Interviewer: Let's begin with the two sequences. The target is an HTH hxlR-type domain-containing protein from bacteria, possibly one domain of a longer chain.
Target sequence: MRVSDIAAATCSIARALGAIGDPWTLLILRELFLGQRRFEEFQAQTGMAPYLLSRRLAKLAARDIVARVPYRQRPVRYEYRLTEKGRDLHAVVVALAGWGDRWASGPEGPPLTLIHKACGQETHPVLACSACGKPVEAHDLRARIGPAMQAERRLNRERFRARTRRAARPASPDTTESAPK
The binder is a nanobody, numbered sequentially along the chain shown.
Starting binder sequence: DVQLVESGGGLVQPGGSLRLSCAYSGSTSSIVFVDWYRQAPGKERELVAGILVDPDLPADSTNYADSVKGRFTISRDSAKNTVYLQMNSLKPEDTAVYYCNAFLGITSSGQDYWGQGTQVTVSS

This is the structural model for those sequences.
């Protein structure tokens, strides 16, 4: 299954993965949230070959997650800045770092400390309910799946069952239905 | 607008060589990278090789699909606004229509431009 197939789904998580669901893209976002703006610094911190880095930055720009802006005129030099849409990804990046600190940390412990500017304390972000402000844990939410997503899920199940029945039959050379990739 | 014209395709025996050219014209100062793609019958279009052409970036940085590494070389001549794909040690699996693609990354709109393609056929 390719990323483009995932991005066509009705699920918002799947659509977000179409934009940022690649390890190098997440590391570029890390550098942007650490305040880096320059191509050379992204190279240094990610180890990406220039072609691959340029291709990832171009895709982020095409999705309006970053903007490529001039900062010098002779010769013209460009830097990358998060857009408003791009800045909204900070919660994703810090949540990923928090999970990594807890479950994938090296022997030296968490490599990055977050300081809350308003209170001055070392912190880690938590989820809060947008309606009441109280903390939200995994058990505190129930989900309502909308009609379009329900319909897609039923169709996926039907396609899977049909494919499983076809694969279980004795070989039939005139049956040529393609499986999902 | 950018216009791309591919050339250099043809029929060749296995083990042979071809050199494809992609001449680009129009608003070319905005081009960030130029890629070669290919599409075999009944298959999806796949990336073969790419090269950076943006003068603000490390020029001539390249990338190759695993299936062509060591056999294909992408290069450019900036004075001629042309990108080349040197294809050596050709195999029947390399048979496809080869397309040139240019990506313009100056604005957030980002645009791809495609050539019309050139046929490469590898058969005995």
């Amino acid at each position: 299954m390719r990323v483009s197939d995932i991005a066509a789904a009705t699920c918002s998580i799947a659509r977000a993965l179409g934009a940022i669901g690649d390890p190098w893209t997440l590391l570029i976002l890390r550098e942007l949230f650490l305040g880096q703006r320059r191509f050379e610094e992204f190279q240094a911190q990610t180890g990406m070959a220039p072609y691959l880095l340029s291709r990832r930055l171009a895709k982020l720009a095409a999705r309006d997650i970053v903007a490529r802006v001039p900062y010098r005129q002779r010769p013209v030099r460009y830097e990358y800045r998060l857009t408003e849409k791009g800045r909204d990804l900070h919660a994703v990046v810090v949540a990923l770092a928090g999970w990594g600190d807890r479950w994938a940390s090296g022997p030296e412990g968490p490599p990055l400390t977050l300081i809350h500017k308003a209170c001055g304390q070392e912190t880690h972000p938590v989820l809060a309910c947008s309606a009441c402000g109280k903390p939200v844990e995994a058990h505190d939410l129930r989900a309502r799946i909308g009609p379009a997503m329900q319909a897609e899920r039923r169709l996926n199940r039907e396609r899977f069952r049909a494919r499983t029945r076809r694969a279980a039959r004795p070989a039939s050379p005139d049956t040529t239905e393609s499986a999902p990739k | 607008d950018v216009q791309l014209v591919e050339s250099g395709g043809g029929l060749v025996q296995p083990g042979g060589s071809l050199r494809l050219s992609c001449a680009y014209s129009g608003s070319t100062s905005s081009i960030v990278f130029v890629d070669w793609y290919r599409q075999a019958p009944g298959k999806e279009r796949e990336l073969v090789a790419g090269i950076l052409v943006d003068p603000d970036l490390p020029a001539d940085s390249t990338n190759y699909a695993d299936s062509v590494k060591g056999r294909f070389t992408i290069s450019r001549d900036s004075a001629k606004n042309t990108v080349y794909l040197q294809m050596n040690s050709l195999k029947p699996e390399d048979t496809a229509v080869y397309y040139c693609n240019a990506f313009l990354g100056i604005t957030s709109s980002g645009q791809d431009y495609w050539g019309q393609g050139t046929q490469v056929t590898v058969s005995s």
What does the site on the target look like?

Designer: It mixes greasy and charged surface. Helices supply F39, P50, Y51, L57, A58 and A61, along with R55 and K59. Strands add V66, A67, R68, R77, Y78 and Y80, and loops add R2 and D64, among others. The structures are computed models, and every verdict on binding is a prediction from a score of the modelled interface, not a measurement. For the starting binder, the model offers no placement it trusts.

Interviewer: The starting binder is the template, then. The first candidate has one change, S to M at position 108, in CDR3. Would swapping the template for it improve predicted binding?

Designer: No, the prediction is a setback, so the template stays. Neither version is placed reliably, so there are no contacts to explain it. Methionine is much longer and greasier than serine, and that extra bulk may be unwelcome here.

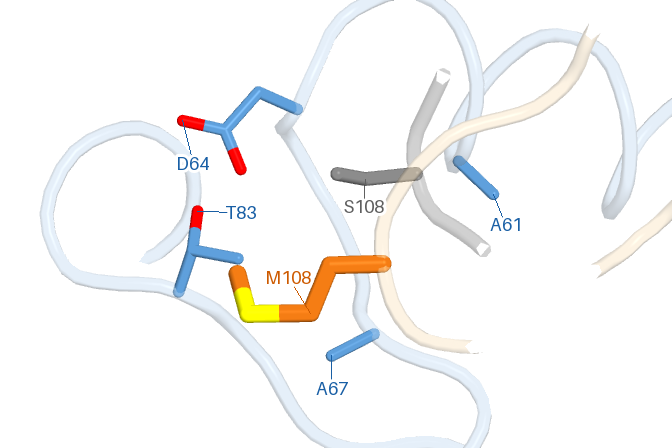
S to M at position 108 in close-up, with the old side chain gray, the new one orange, and the target's A61, D64, A67 and T83 blue. Dashes in these pictures mark polar contacts in a single prediction; the discussion ignores those that don't recur across predictions.

Interviewer: Next is D to Y at position 54, in CDR2. Is that affinity-enhancing, affinity-reducing or neutral?

Designer: Affinity-reducing, by prediction, and the template is unchanged. The poses are again too uncertain to compare contacts. One plausible reason is charge: tyrosine lacks aspartate's negative charge, and the target's site is rich in arginine.

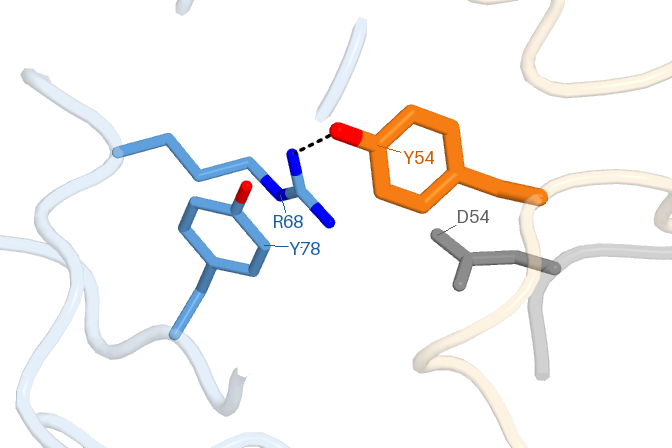
D to Y at position 54, shown with the target's R68 and Y78.

Interviewer: The next candidate has two changes in CDR2, G to Y at position 50 and D to P at position 56. Does the pair make the binder bind better?

Designer: No, it is predicted to bind worse, and neither change is kept. Tyrosine puts a large ring where glycine had no side chain, while proline removes a charge and stiffens the loop. Either could hurt, but they arrive together and without a dependable pose, so the blame can't be divided.

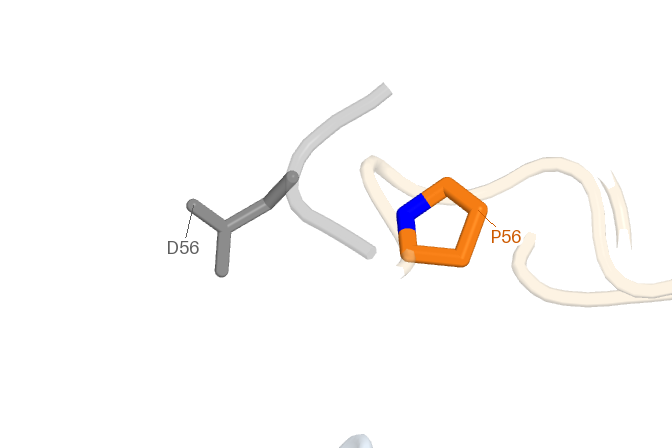
D to P at position 56, with the old binder laid onto the new pose and no target residue close enough to draw.

Interviewer: Back to CDR3, with S to V at position 108. Is this change deleterious to binding?

Designer: Yes, deleterious according to the prediction, so serine remains. The model still settles on no reliable contacts. Valine, like methionine, is greasier and bulkier than serine, so the two results together hint that position 108 prefers something small.

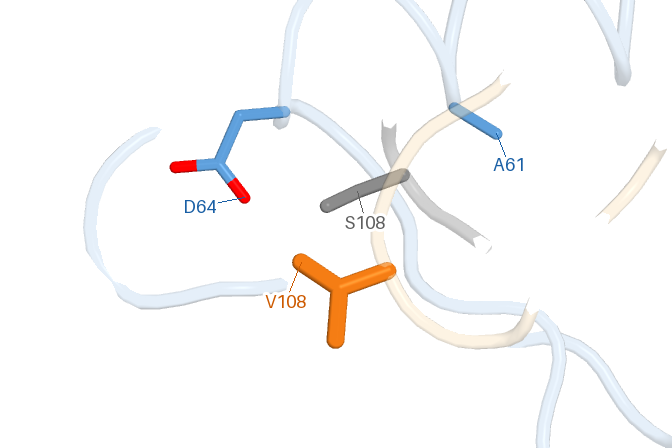
S to V at position 108, with the target's A61 and D64.

Interviewer: Then F to L at position 103, also in CDR3. Would that variant bind better or worse than the template?

Designer: Worse, the model predicts, and F103 stays. With no trusted pose on either side, the contacts are silent. Leucine is also greasy, but it is smaller and has no aromatic ring, so the ring itself may matter.

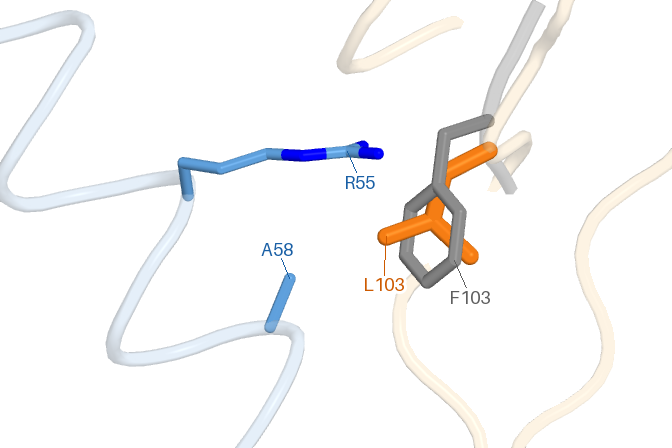
F to L at position 103, with the target's R55 and A58.

Interviewer: Position 56 in CDR2 returns, this time as D to S alone. Does this variant hold the target more tightly?

Designer: Seemingly yes: predicted binding improves, and S56 joins the template. The model now shows the backbone of S56 hydrogen-bonded to the target's R77. There was no dependable contact before, so the comparison is limited. Since that bond doesn't use the side chain, serine's benefit may lie in being small and uncharged.

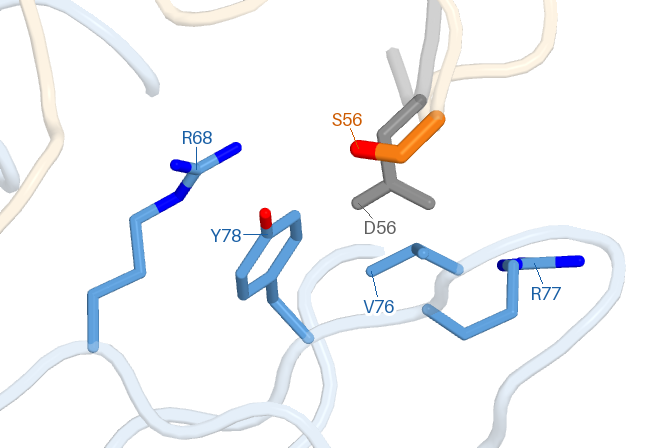
D to S at position 56, with the target's R68, V76, R77 and Y78.

Interviewer: With S56 in place, consider G to F at position 105, in CDR3. Would it be an improvement on the template?

Designer: Yes, a predicted improvement, and F105 is carried forward. G105 offers only a backbone hydrogen bond to the target's R68. F105 instead lays its side chain against A61 and R68. Glycine has no side chain to bury, so the gain probably comes from the added aromatic surface.

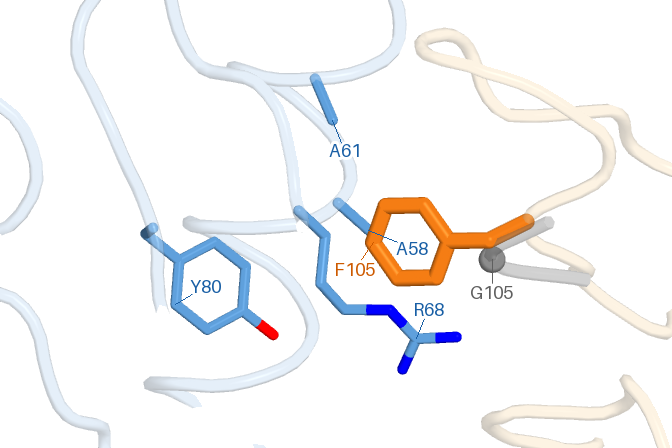
G to F at position 105, with the target's A58, A61, R68 and Y80.

Interviewer: Now L to Y at position 52, in CDR2. How would you categorise it?

Designer: Strongly affinity-reducing, in the prediction, so L52 stays. In the template, L52 sits against the target's P50. With tyrosine, the model loses its reliable placement altogether. Tyrosine is bulkier and carries a polar hydroxyl, which may not suit the spot that leucine fills.

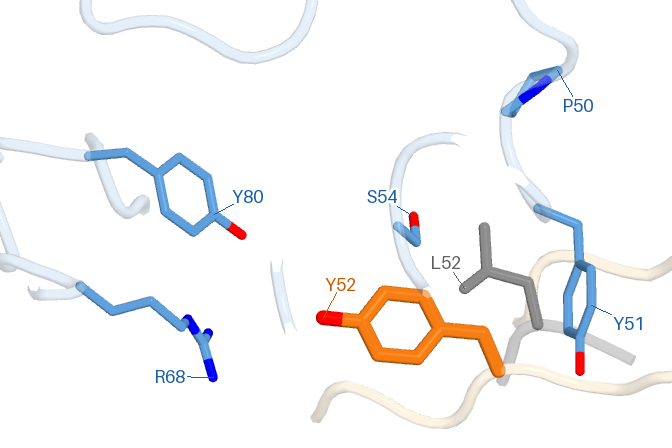
L to Y at position 52, with the target's P50, Y51, S54, R68 and Y80.

Interviewer: The next candidate pairs L to I at position 57, in CDR2, with S to G at position 108, in CDR3. Does the binder bind better?

Designer: Yes, predicted binding goes up, and both changes enter the template. I57 keeps leucine's contact with the target's F39. S108 has only a marginal contact with V66, whereas G108 forms a backbone-to-backbone hydrogen bond with A61. Nearby, S56 gains V76 and A59 gains P50, while P58 moves from P50 to R77 and F33 lets go of the target's A58. Glycine's small size may help the loop come close, but the pair can't be separated.

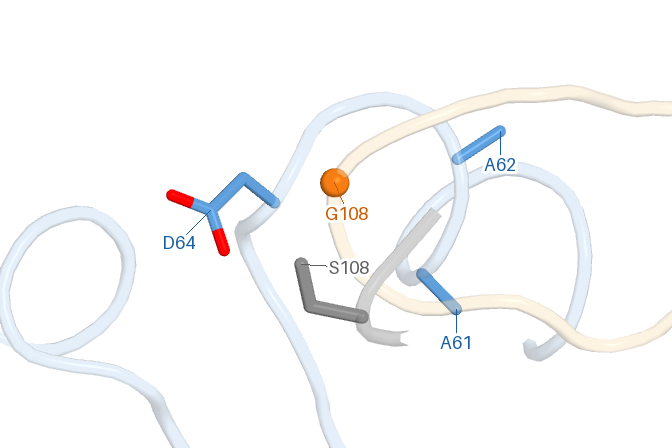
S to G at position 108, with the old binder laid onto the new pose and the target's A61, A62 and D64.

Interviewer: On that updated template, take F to R at position 105. Is it deleterious?

Designer: Yes, and severely so by prediction; F105 stays. The phenylalanine covers the target's L57, A58, A61, A67, R68 and Y80. Arginine keeps only R68, a residue of the same positive charge. S56 picks up a hydrogen bond to R68, but contacts by S56, P58 and T107 elsewhere disappear. The likely reason is a greasy contact traded for charge repulsion.

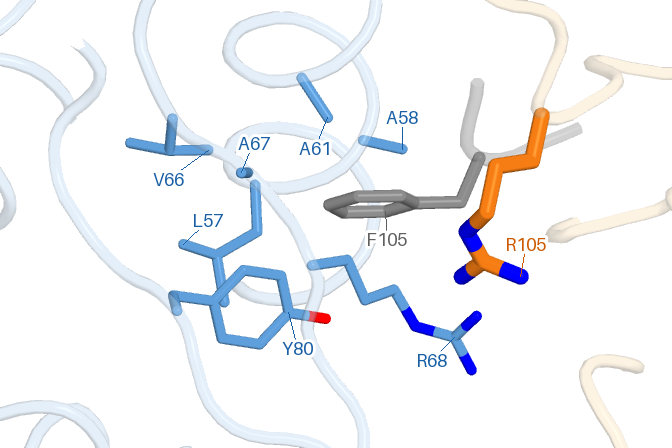
F to R at position 105, with the target's L57, A58, A61, V66, A67, R68 and Y80.

Interviewer: Another pair: F to Y at position 33, in CDR1, and S to Q at position 109, in CDR3. Better or worse than the template?

Designer: Neither; the prediction is about the same, and the template is left as it is. Y33 touches the target's Y51 and R55 just as F33 does. Q109 gains a backbone-to-backbone hydrogen bond with A62, where S109 only grazes A61 and A62. That extra bond brings no visible benefit, and the contacts don't say why.

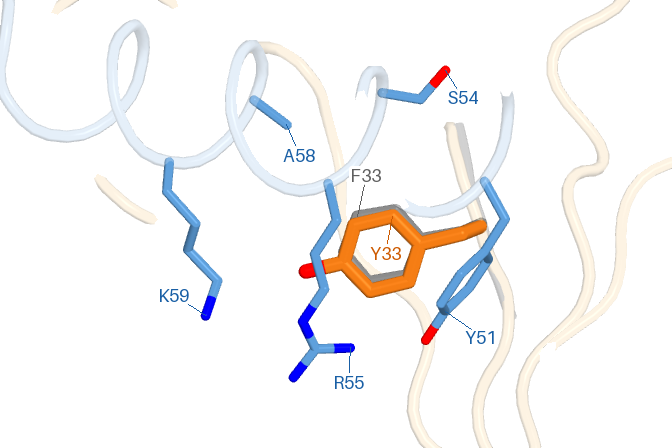
F to Y at position 33, with the target's Y51, S54, R55, A58 and K59.

Interviewer: Two CDR2 changes come next, I to Q at position 51 and S to D at position 56. Does this variant grip more tightly?

Designer: Seemingly not; its predicted grip loosens, and the template stands. Q51 makes the same faint contact with the target's Y51 as I51. D56 gains a salt bridge with R77 but gives up S56's contact with V76. P58 also loses R77, F103 loses K59 and F105 loses A67. The new charge pair apparently doesn't repay those losses, though glutamine may share the blame.

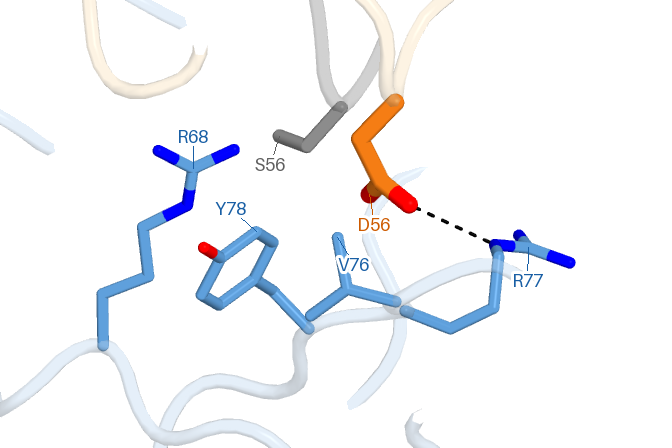
S to D at position 56, with the target's R68, V76, R77 and Y78.

Interviewer: Staying in CDR2, S to T at position 56 comes with P to A at position 58. Would that pair improve on the template?

Designer: No, a predicted setback, and neither is adopted. T56 keeps the target's Y78 but loses V76. The binder's new alanine at 58 has no lasting contact, where P58 rests on R77. F33 gains S54 and the target's A58, yet F103 and F105 both lose contacts. Alanine's smaller surface may be part of it, but the two changes aren't isolated.

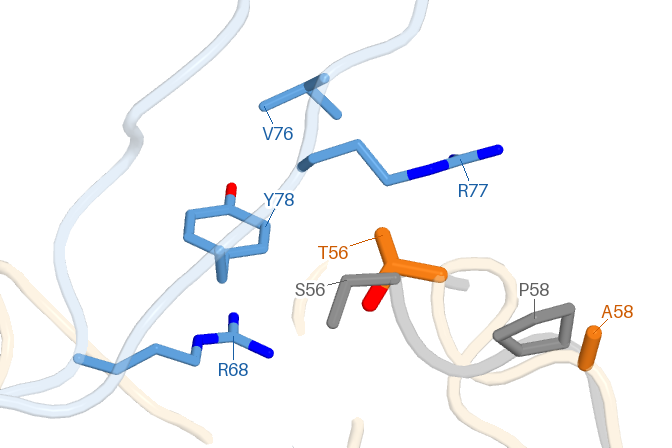
S to T at position 56 and P to A at position 58, with the target's R68, V76, R77 and Y78.

Interviewer: Then Q to F at position 111, towards the end of CDR3. Enhancing, reducing or neutral?

Designer: Affinity-reducing, as predicted, so Q111 remains. Neither side chain has a lasting contact with the target. The one recorded difference is that F103 loses the target's K59, and that hardly explains the result. An exposed greasy ring gains little if it has nothing to cover.

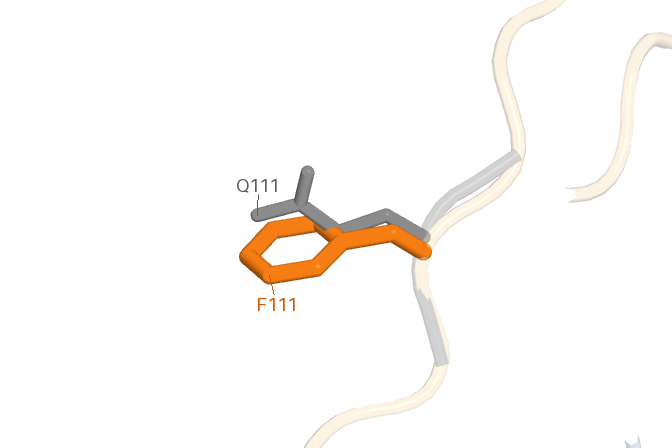
Q to F at position 111, with no target residue close enough to draw.

Interviewer: And F to I at position 33, in CDR1. Does it make the binder bind better?

Designer: Yes, binding is predicted to go up, and I33 enters the template. It keeps F33's contacts with the target's Y51 and R55 and adds S54. Isoleucine is smaller but still greasy, so it may simply fit this patch better than the flat ring.

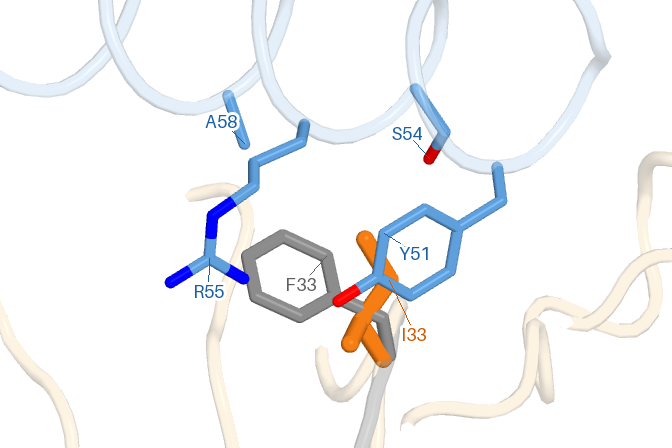
F to I at position 33, with the target's Y51, S54, R55 and A58.

Interviewer: So which design ends up as the overall best?

Designer: The one carrying I33, S56, I57, F105 and G108. Its predicted binding is far better than the starting binder's, and the model now places it with confidence.
Final binder sequence: DVQLVESGGGLVQPGGSLRLSCAYSGSTSSIVIVDWYRQAPGKERELVAGILVDPSIPADSTNYADSVKGRFTISRDSAKNTVYLQMNSLKPEDTAVYYCNAFLFITGSGQDYWGQGTQVTVSS

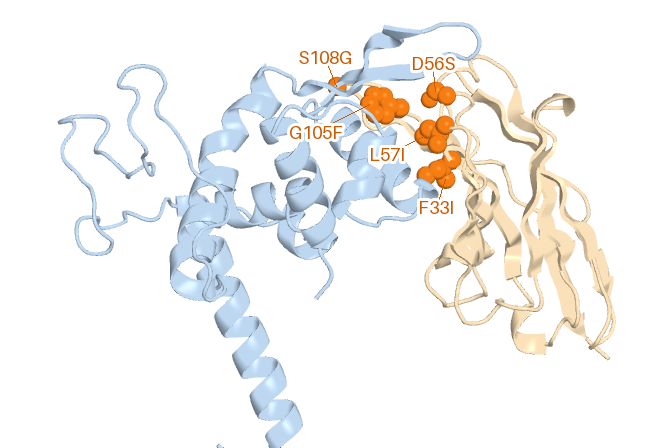
The whole final complex, with the target pale blue, the binder pale orange, and the side chains that differ from the start as orange spheres.

Interviewer: What does this target want from a binder?

Designer: The predictions favor a large aromatic at 105, the centre of the greasy contact: phenylalanine beats glycine, and arginine is far worse beside R68. They favor phenylalanine over leucine at 103, near the target's A58 and K59. Leucine suits 52, against P50, and tyrosine there is heavily penalised. At 33, isoleucine does better than phenylalanine.

Acids belong where they meet the target's arginines. In the final model D54 pairs with R68, D35 with R55 and E44 with R2; only D54 was varied, and losing it is predicted to hurt. More charge isn't always better, though: at 56, serine beats aspartate in the original setting. Aspartate and threonine also do worse there later, but each comes with another change.

At 108, the bulkier methionine and valine both lose to serine. Glycine looks favorable, though it arrives alongside I57. So the computed advice is to keep 108 small, fill 105 with an aromatic, avoid positive charge near R68, and not add greasy bulk at 111, where it touches nothing.